Client: How does this 93-residue minibinder sit on its target? The starting design is: HRKKWILLVWIKDKKGELLAYFRLNIEYEDEEDIEKVIDFIRENLEDYADDLAEDVDDILDTIRDFLRENLDEDDGDYKLNHGDGMVAFLFRV

The target is oxygen-independent coproporphyrinogen III oxidase from Gammaproteobacteria: MLRGLRLSADDALRAELIQQLMCQGRADVAALAQRHAIDFATYFHDELQALAPLCADGLADYRDGTIQATARGRPLLRLIAMCFDRYLRQPAQPAPYSRAI

A model of the two together, with the target as the first chain:
Amino acid sequence: MLRGLRLSADDALRAELIQQLMCQGRADVAALAQRHAIDFATYFHDELQALAPLCADGLADYRDGTIQATARGRPLLRLIAMCFDRYLRQPAQPAPYSRAI
Amino acid sequence: HRKKWILLVWIKDKKGELLAYFRLNIEYEDEEDIEKVIDFIRENLEDYADDLAEDVDDILDTIRDFLRENLDEDDGDYKLNHGDGMVAFLFRV
């Protein structure tokens, strides 16, 4: 894939995080931040602000280097994971197809 | 307004590492909209066919069937697993 094999660092990071949340219901964000050489809380400041109401409603927990859906949050993984989607936060993307890759 | 969906697709290489990630908006009305998605994914995967864990045509056929099966629904969250090489999710916006 032209964009798949040449994923930006941001694309690859978000793809990994969203996959862990969607597929596992949890993400080891401390390990992910270490592999990608970022400070997670700084890098995803806006995304973590979007996550906070879900945590307050008891759908997710962010602690101990992990983001995890609660039992109440597991049917709603897409809401948790999509907090980290670049294109929902940046709606000016053109066309019906996103080139997130 | 047409039904709006998000399609997420993760595709792995032969080592099990992420090769491609697709995050696509689909405004669905008919079969032509499905074929546009398939054509887009093909165009962006075919140069990497030798690296894919799964055959590119099998990937595309599987995604096509997944979309055909689910895009006419009014709502829902749908998951697809295809071998060890692809995971997809489809959900309404």

Consultant: Mainly through its sheet. Binder W10 lies against target A15, I18, Q19 and M22 and hydrogen-bonds to the A15 backbone, while binder F89 and F91 cover target M22, C23, R78 and M82. Binder R23 and D77 form salt bridges with target D85 and R78, respectively. Every effect here rests on a prediction model's assessment of the interface, so structures and outcomes alike are computed, not measured.

Client: Call the best design so far the incumbent, and take each variant as made from it. What does R23Q/I26F/D77V do?

Consultant: Computed binding goes down sharply, and the binder has no reliable placement. Glutamine and valine remove the charges that pair with target D85 and R78, while binder I26 has no stable contact to lose. The lost salt bridges are a plausible cause, though no mutation is tested alone.

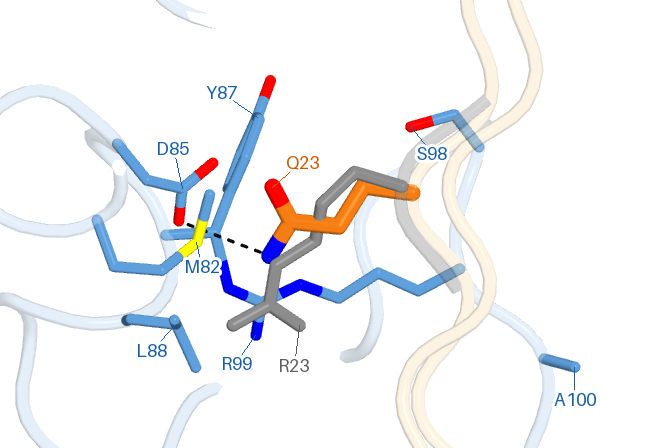
R23Q near target D85 and Y87, with the old side chain gray, the new one orange and target residues blue. Here and below, any dashes link polar atoms that lie close in one sampled model; the text follows the consensus of the predictions, so the two can differ.

Client: What about F22I/D33Y?

Consultant: It is favored by the calculation and becomes the incumbent. Binder F22 only grazes target I101, and neither new side chain holds a lasting contact. Binder F91 gains packing against target M22, a good nonpolar match, but the contacts don't show how either mutation brings that about.

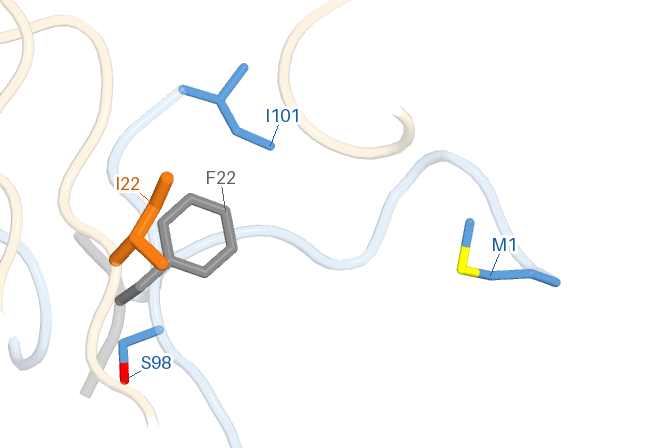
F22I with target M1, S98 and I101.

Client: How does L19H/Y48R compare with that?

Consultant: Computed binding goes down. In the incumbent, binder Y48 on the first helix hydrogen-bonds to target R6. Arginine loses that bond, perhaps because like charges repel. Binder position 19 stays off the target with either side chain, although histidine could affect the binder's own sheet.

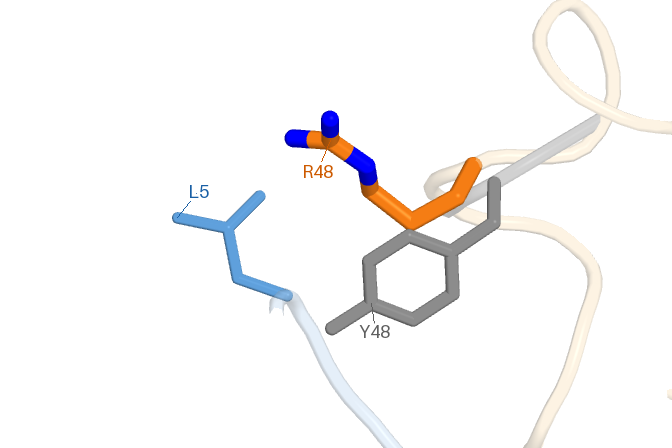
Y48R with target L5.

Client: And R23S/R68K?

Consultant: The calculation disfavors it. On the binder's second strand, serine replaces the salt bridge to target D85 with a hydrogen bond and gives up packing on target Y87. The pose moves, bringing binder I6 to target L88 and binder Y21 to target D85, apparently too little compensation here. Binder position 68 has no regular partner either way.

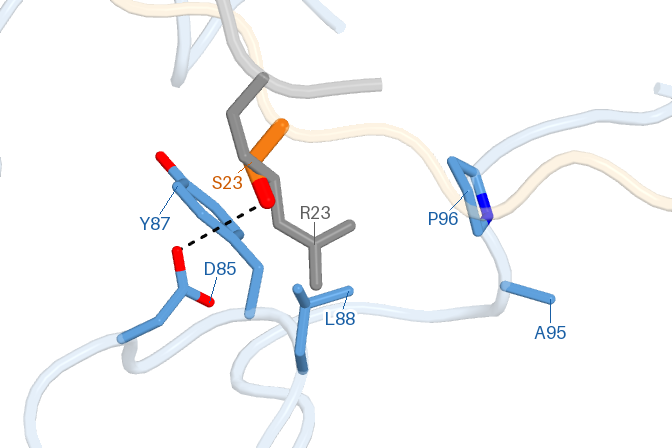
R23S with target D85, Y87 and L88.

Client: What happens with L18F/R92K?

Consultant: Computed binding goes down steeply, with no dependable pose. Binder L18, in a loop, only brushes target A15, and binder R92 on the fourth strand does the same to target R78. Such faint contacts don't explain so large a loss.

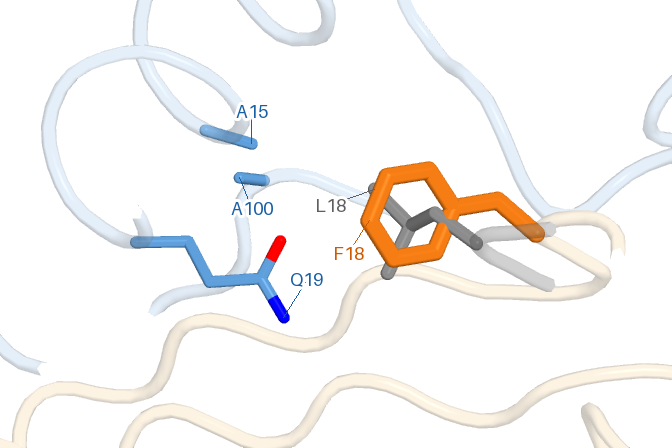
L18F with target A15, Q19 and A100.

Client: How about L18I/L24A?

Consultant: It is strongly disfavored by the calculation, which cannot settle on a placement. Binder L18 is marginal to the interface, and binder L24 has no consistent target contact. Alanine is smaller and a poorer strand former than leucine, so it may weaken the second strand, but the loop mutation could also contribute.

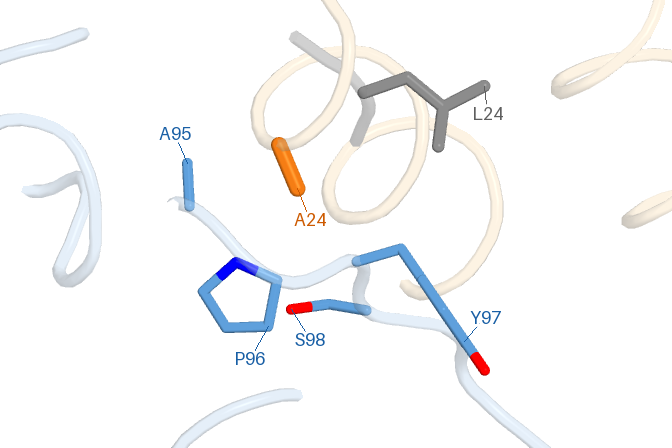
L24A with target P96, Y97 and S98.

Client: What comes of N25H/F40L/F89Q?

Consultant: Computed binding goes far down, and the pose becomes uncertain. Of these binder residues, only F89 steadily touches the target, at M22 and C23. Those sulfur-containing side chains suit an aromatic ring better than a polar amide, making F89Q the likeliest cause, though it is not isolated.

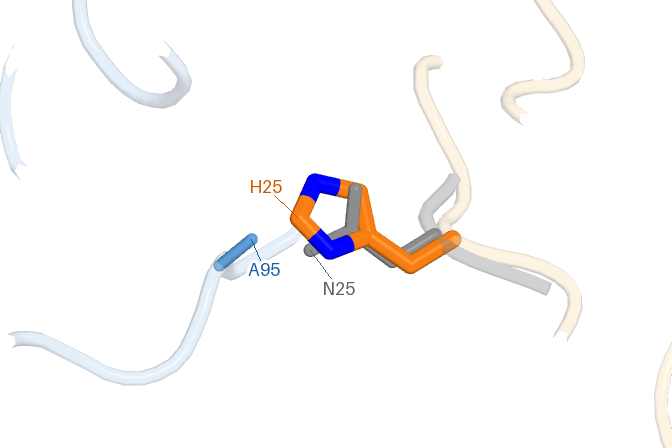
N25H with target A95.

Client: And K12R/N25D/E43D?

Consultant: Computed binding goes up, and all three mutations carry forward. Where binder K12 on the first strand has no stable partner, arginine forms a salt bridge with target E16 and a hydrogen bond to target Q19 in an adjusted pose. Its broad guanidinium group can serve neighbors on a helix, which may explain the gain. Neither new aspartate holds a target contact.

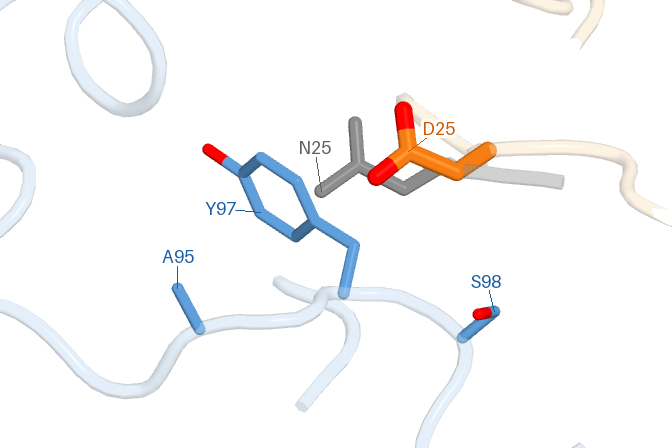
N25D with target A95, Y97 and S98.

Client: Where does E27K/N44K land?

Consultant: It is disfavored by the calculation. Binder E27 loses a light touch on target S98, binder N44 loses its packing against target L5, and the pose changes. Neither lysine finds a partner, so the added positive charge seems to offer nothing in return.

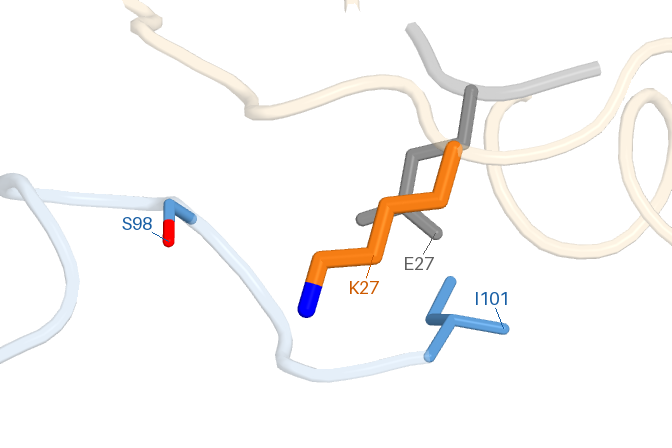
E27K with target S98 and I101.

Client: What does F40W/N44I give?

Consultant: Computed binding is essentially unchanged, so the incumbent stays. Binder F40 and N44 rest on target L2 and L5. After the mutations the binder shifts, tryptophan merely skims target P96, isoleucine has no partner, and binder D77 stops packing against target R78. Those helix contacts therefore look dispensable in this design.

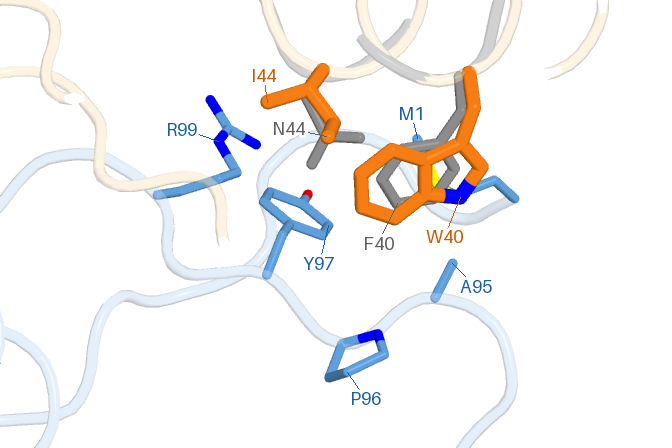
F40W/N44I with target M1, P96 and Y97.

Client: And W10F/R23S/E27Y?

Consultant: The calculation heavily disfavors it. Phenylalanine keeps the packing on target A15, I18 and Q19 but lacks the indole NH for bonding to the A15 backbone. Serine keeps only a hydrogen bond to target D85, leaving target Y87 and Y97, and the new tyrosine finds nothing to hold. Gains in the altered pose, including binder L8 on target M82, apparently cannot offset these losses.

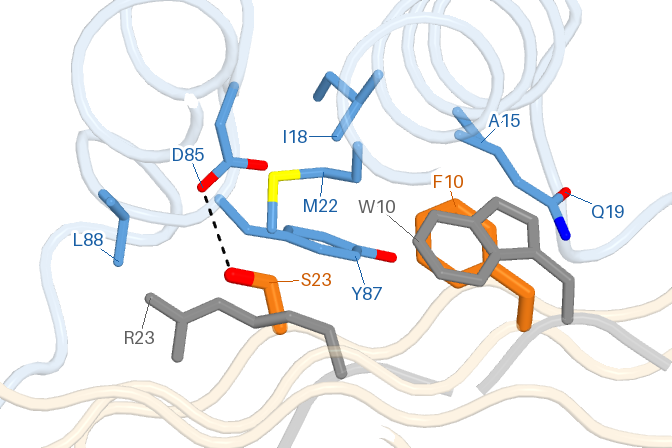
W10F/R23S with target A15, I18, Q19 and D85.

Client: How does R23N/F40Y/N44D/K79R fare?

Consultant: Computed binding goes down a long way. Asparagine hydrogen-bonds to target D85 without arginine's charge or its packing on target Y87 and Y97, and binder position 44 leaves target L5 as the pose moves. Binder Y40 still meets target L2, and binder R79 settles against target C23. Uncompensated losses at binder position 23 may matter, but four mutations cloud the cause.

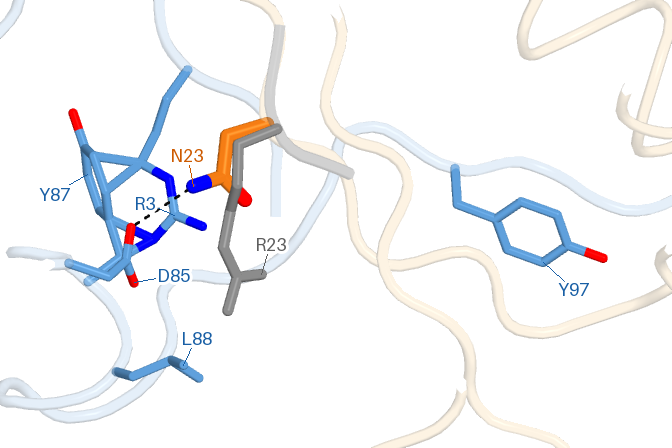
R23N with target D85, Y87 and Y97.

Client: What about L8F/D43Y?

Consultant: It is strongly disfavored by the calculation. Binder L8 just reaches target I18 and M82, whereas phenylalanine presses against target M22 and M82. Meanwhile binder F89 loses target C23, so the bigger ring may crowd an already fitted patch. Binder position 43 remains unengaged.

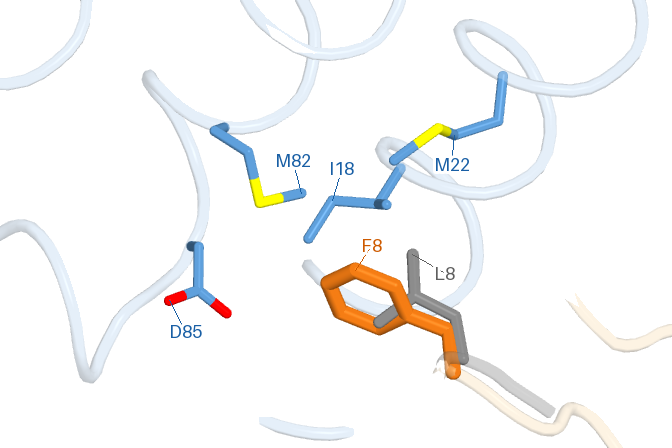
L8F with target I18, M22 and M82.

Client: And R12K/F91K?

Consultant: Computed binding goes down drastically, leaving no trustworthy pose. The variant removes the arginine that links target E16 and Q19, and puts a charge where binder F91 lies among target M22, R78 and M82. Burying lysine beside methionines and an arginine is probably costly, though both mutations may contribute.

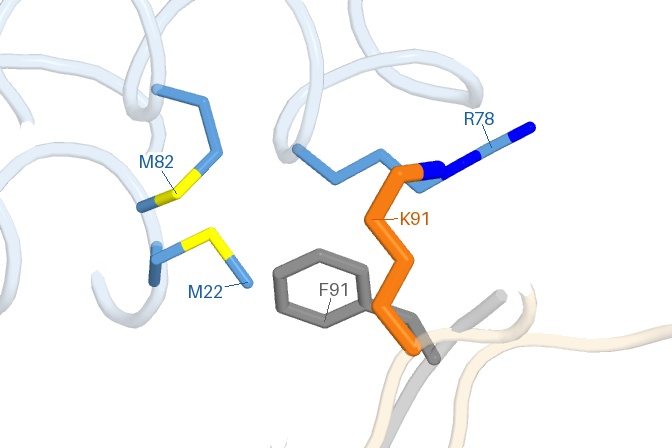
F91K with target M22, R78 and M82.

Client: What is the result for R12E/F40R/D77E/F91W?

Consultant: The calculation disfavors it severely and gives no clear placement. Glutamate at binder position 12 would face the like-charged target E16, and arginine replaces the ring resting on target L2. The other two mutations keep their chemistry but add length or bulk around target R78. Repulsion and crowding are both plausible.

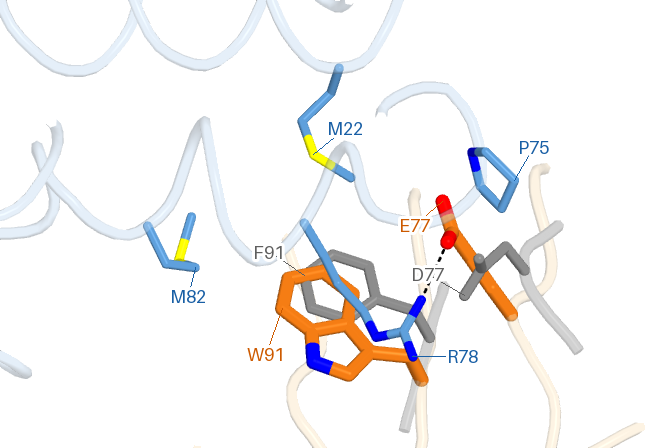
F91W/D77E with target M22, R78 and M82.

Client: How about R23S/D25N/N44D/K79F?

Consultant: Computed binding goes up, making this the incumbent. In a shifted pose, binder S23 and N25 both lie against target L88 and form backbone-to-backbone hydrogen bonds with target R89, much as paired strands do. Serine also hydrogen-bonds to target D85 in place of the salt bridge. Binder position 44 trades target L5 for a salt bridge with target R89, binder R2 gains target P94 and A95, and binder F79 only grazes target C23. Since R23S and N44D also appear in disfavored variants, the benefit probably depends on the combination.

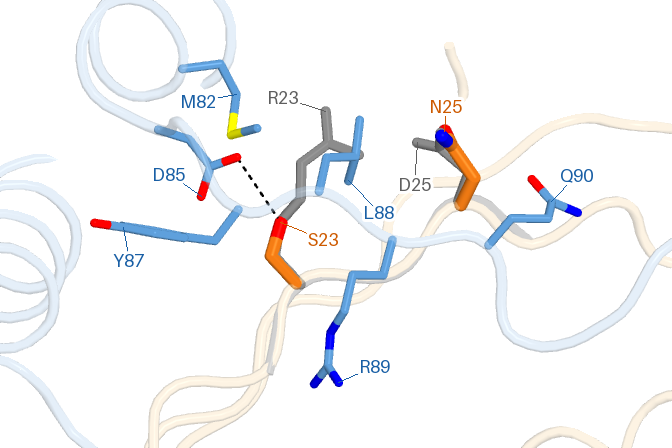
R23S/D25N with target D85, L88 and R89.

Client: What does I6M/D47E/F79L do from there?

Consultant: Computed binding goes down markedly. Methionine keeps target L88 and adds target M82, glutamate reaches target R3, and leucine stays marginal at target C23. However, binder R2 and E27 lose target P94, and R2 loses its bond to the target A95 backbone. Releasing that stretch of loop may outweigh the local gains.

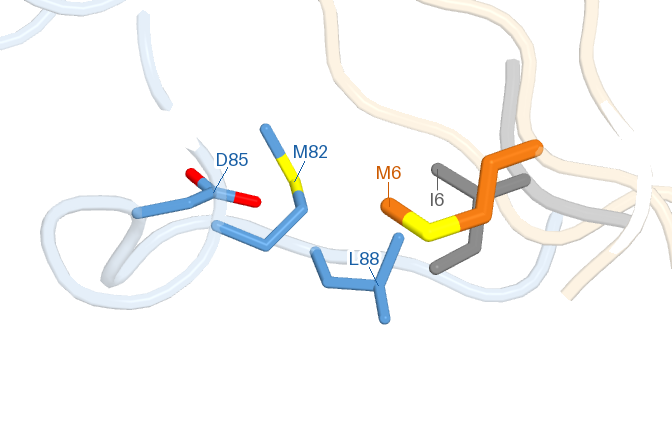
I6M with target M82, D85 and L88.

Client: And R2W/L8M/W10F/E29K?

Consultant: It is greatly disfavored by the calculation, with no settled pose. The mutations replace binder R2, which holds target P94, A95 and Y97, and binder L8, now against target M82. W10F again removes the side-chain donor for the target A15 backbone, while binder E29 has little contact to lose. Several losses may add up.

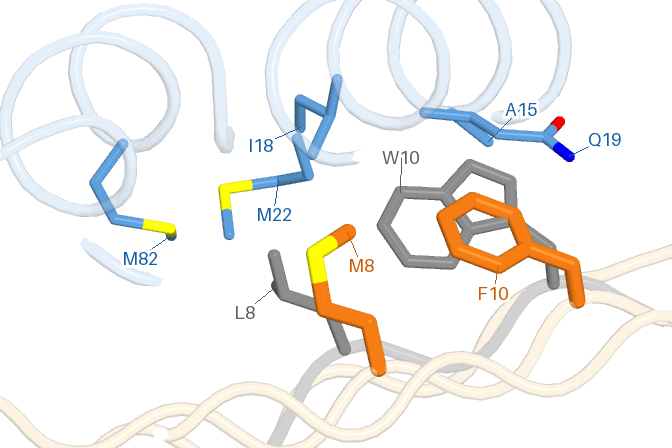
W10F/L8M with target A15, I18, Q19 and M82.

Client: What about L19V/L24F/F40Y/F91L?

Consultant: Computed binding goes down substantially. Binder V19 stays peripheral and binder F24 keeps target R89 and P91, but binder Y40 leaves that pair for target A92. The smaller binder L91 no longer reaches target M82, and the hold on target P94 and A95 is lost. Poorer coverage of both helix and loop is a reasonable reading.

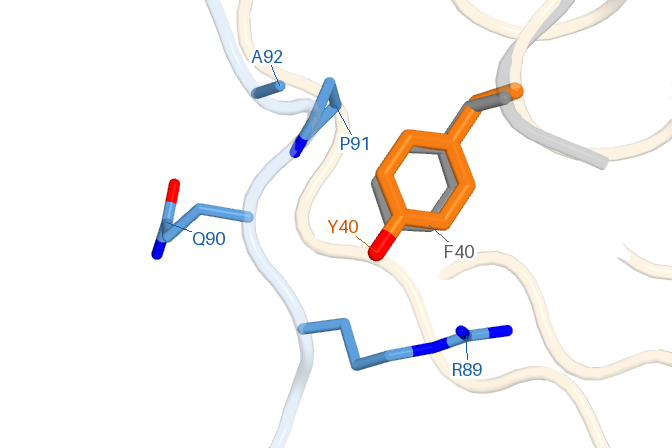
F40Y with target R89, P91 and A92.

Client: Which design comes out best overall?

Consultant: The one carrying K12R/F22I/R23S/D33Y/E43D/N44D/K79F, with binder position 25 back to asparagine. Its computed binding is far above the start, and its interface is confidently predicted. Its sequence is: HRKKWILLVWIRDKKGELLAYISLNIEYEDEEYIEKVIDFIRDDLEDYADDLAEDVDDILDTIRDFLRENLDEDDGDYFLNHGDGMVAFLFRV

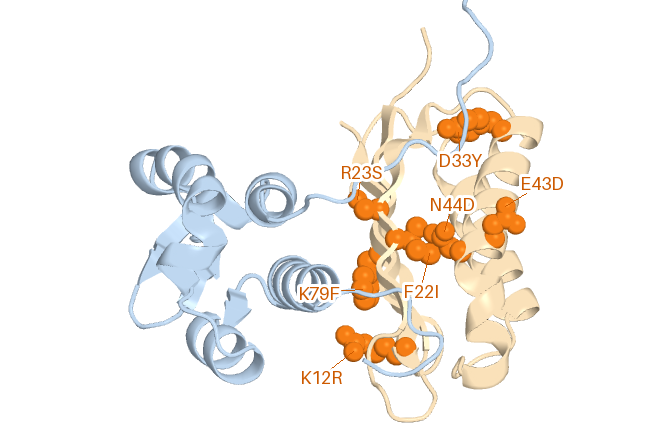
The final complex, with the target pale blue, the binder pale orange and side chains that differ from the start as orange spheres.

Client: So what does this target want from a binder?

Consultant: Against the target's helices, the predictions favor an aromatic sheet face: binder W10 to pack and hydrogen-bond at target A15, and binder F89 and F91 over target M22, C23 and M82, with a modest leucine at binder position 8. Complementary charges flank that patch, binder R12 with target E16 and binder D77 with target R78.

Along the target's loop from D85 to Y97, they favor backbone pairing through small, polar binder S23 and N25, together with acidic binder D44 for target R89. Nonpolar binder L24, V37 and F40 cradle target P91, binder Y33 hydrogen-bonds to the target A92 backbone, and binder R2 holds target P94 and A95.

They disfavor variants that make the aromatic patch polar or resize its residues, release the far end of the loop, or drop binder R23 without gaining the backbone pairing. Because every variant combines mutations, these preferences for single positions remain inferences.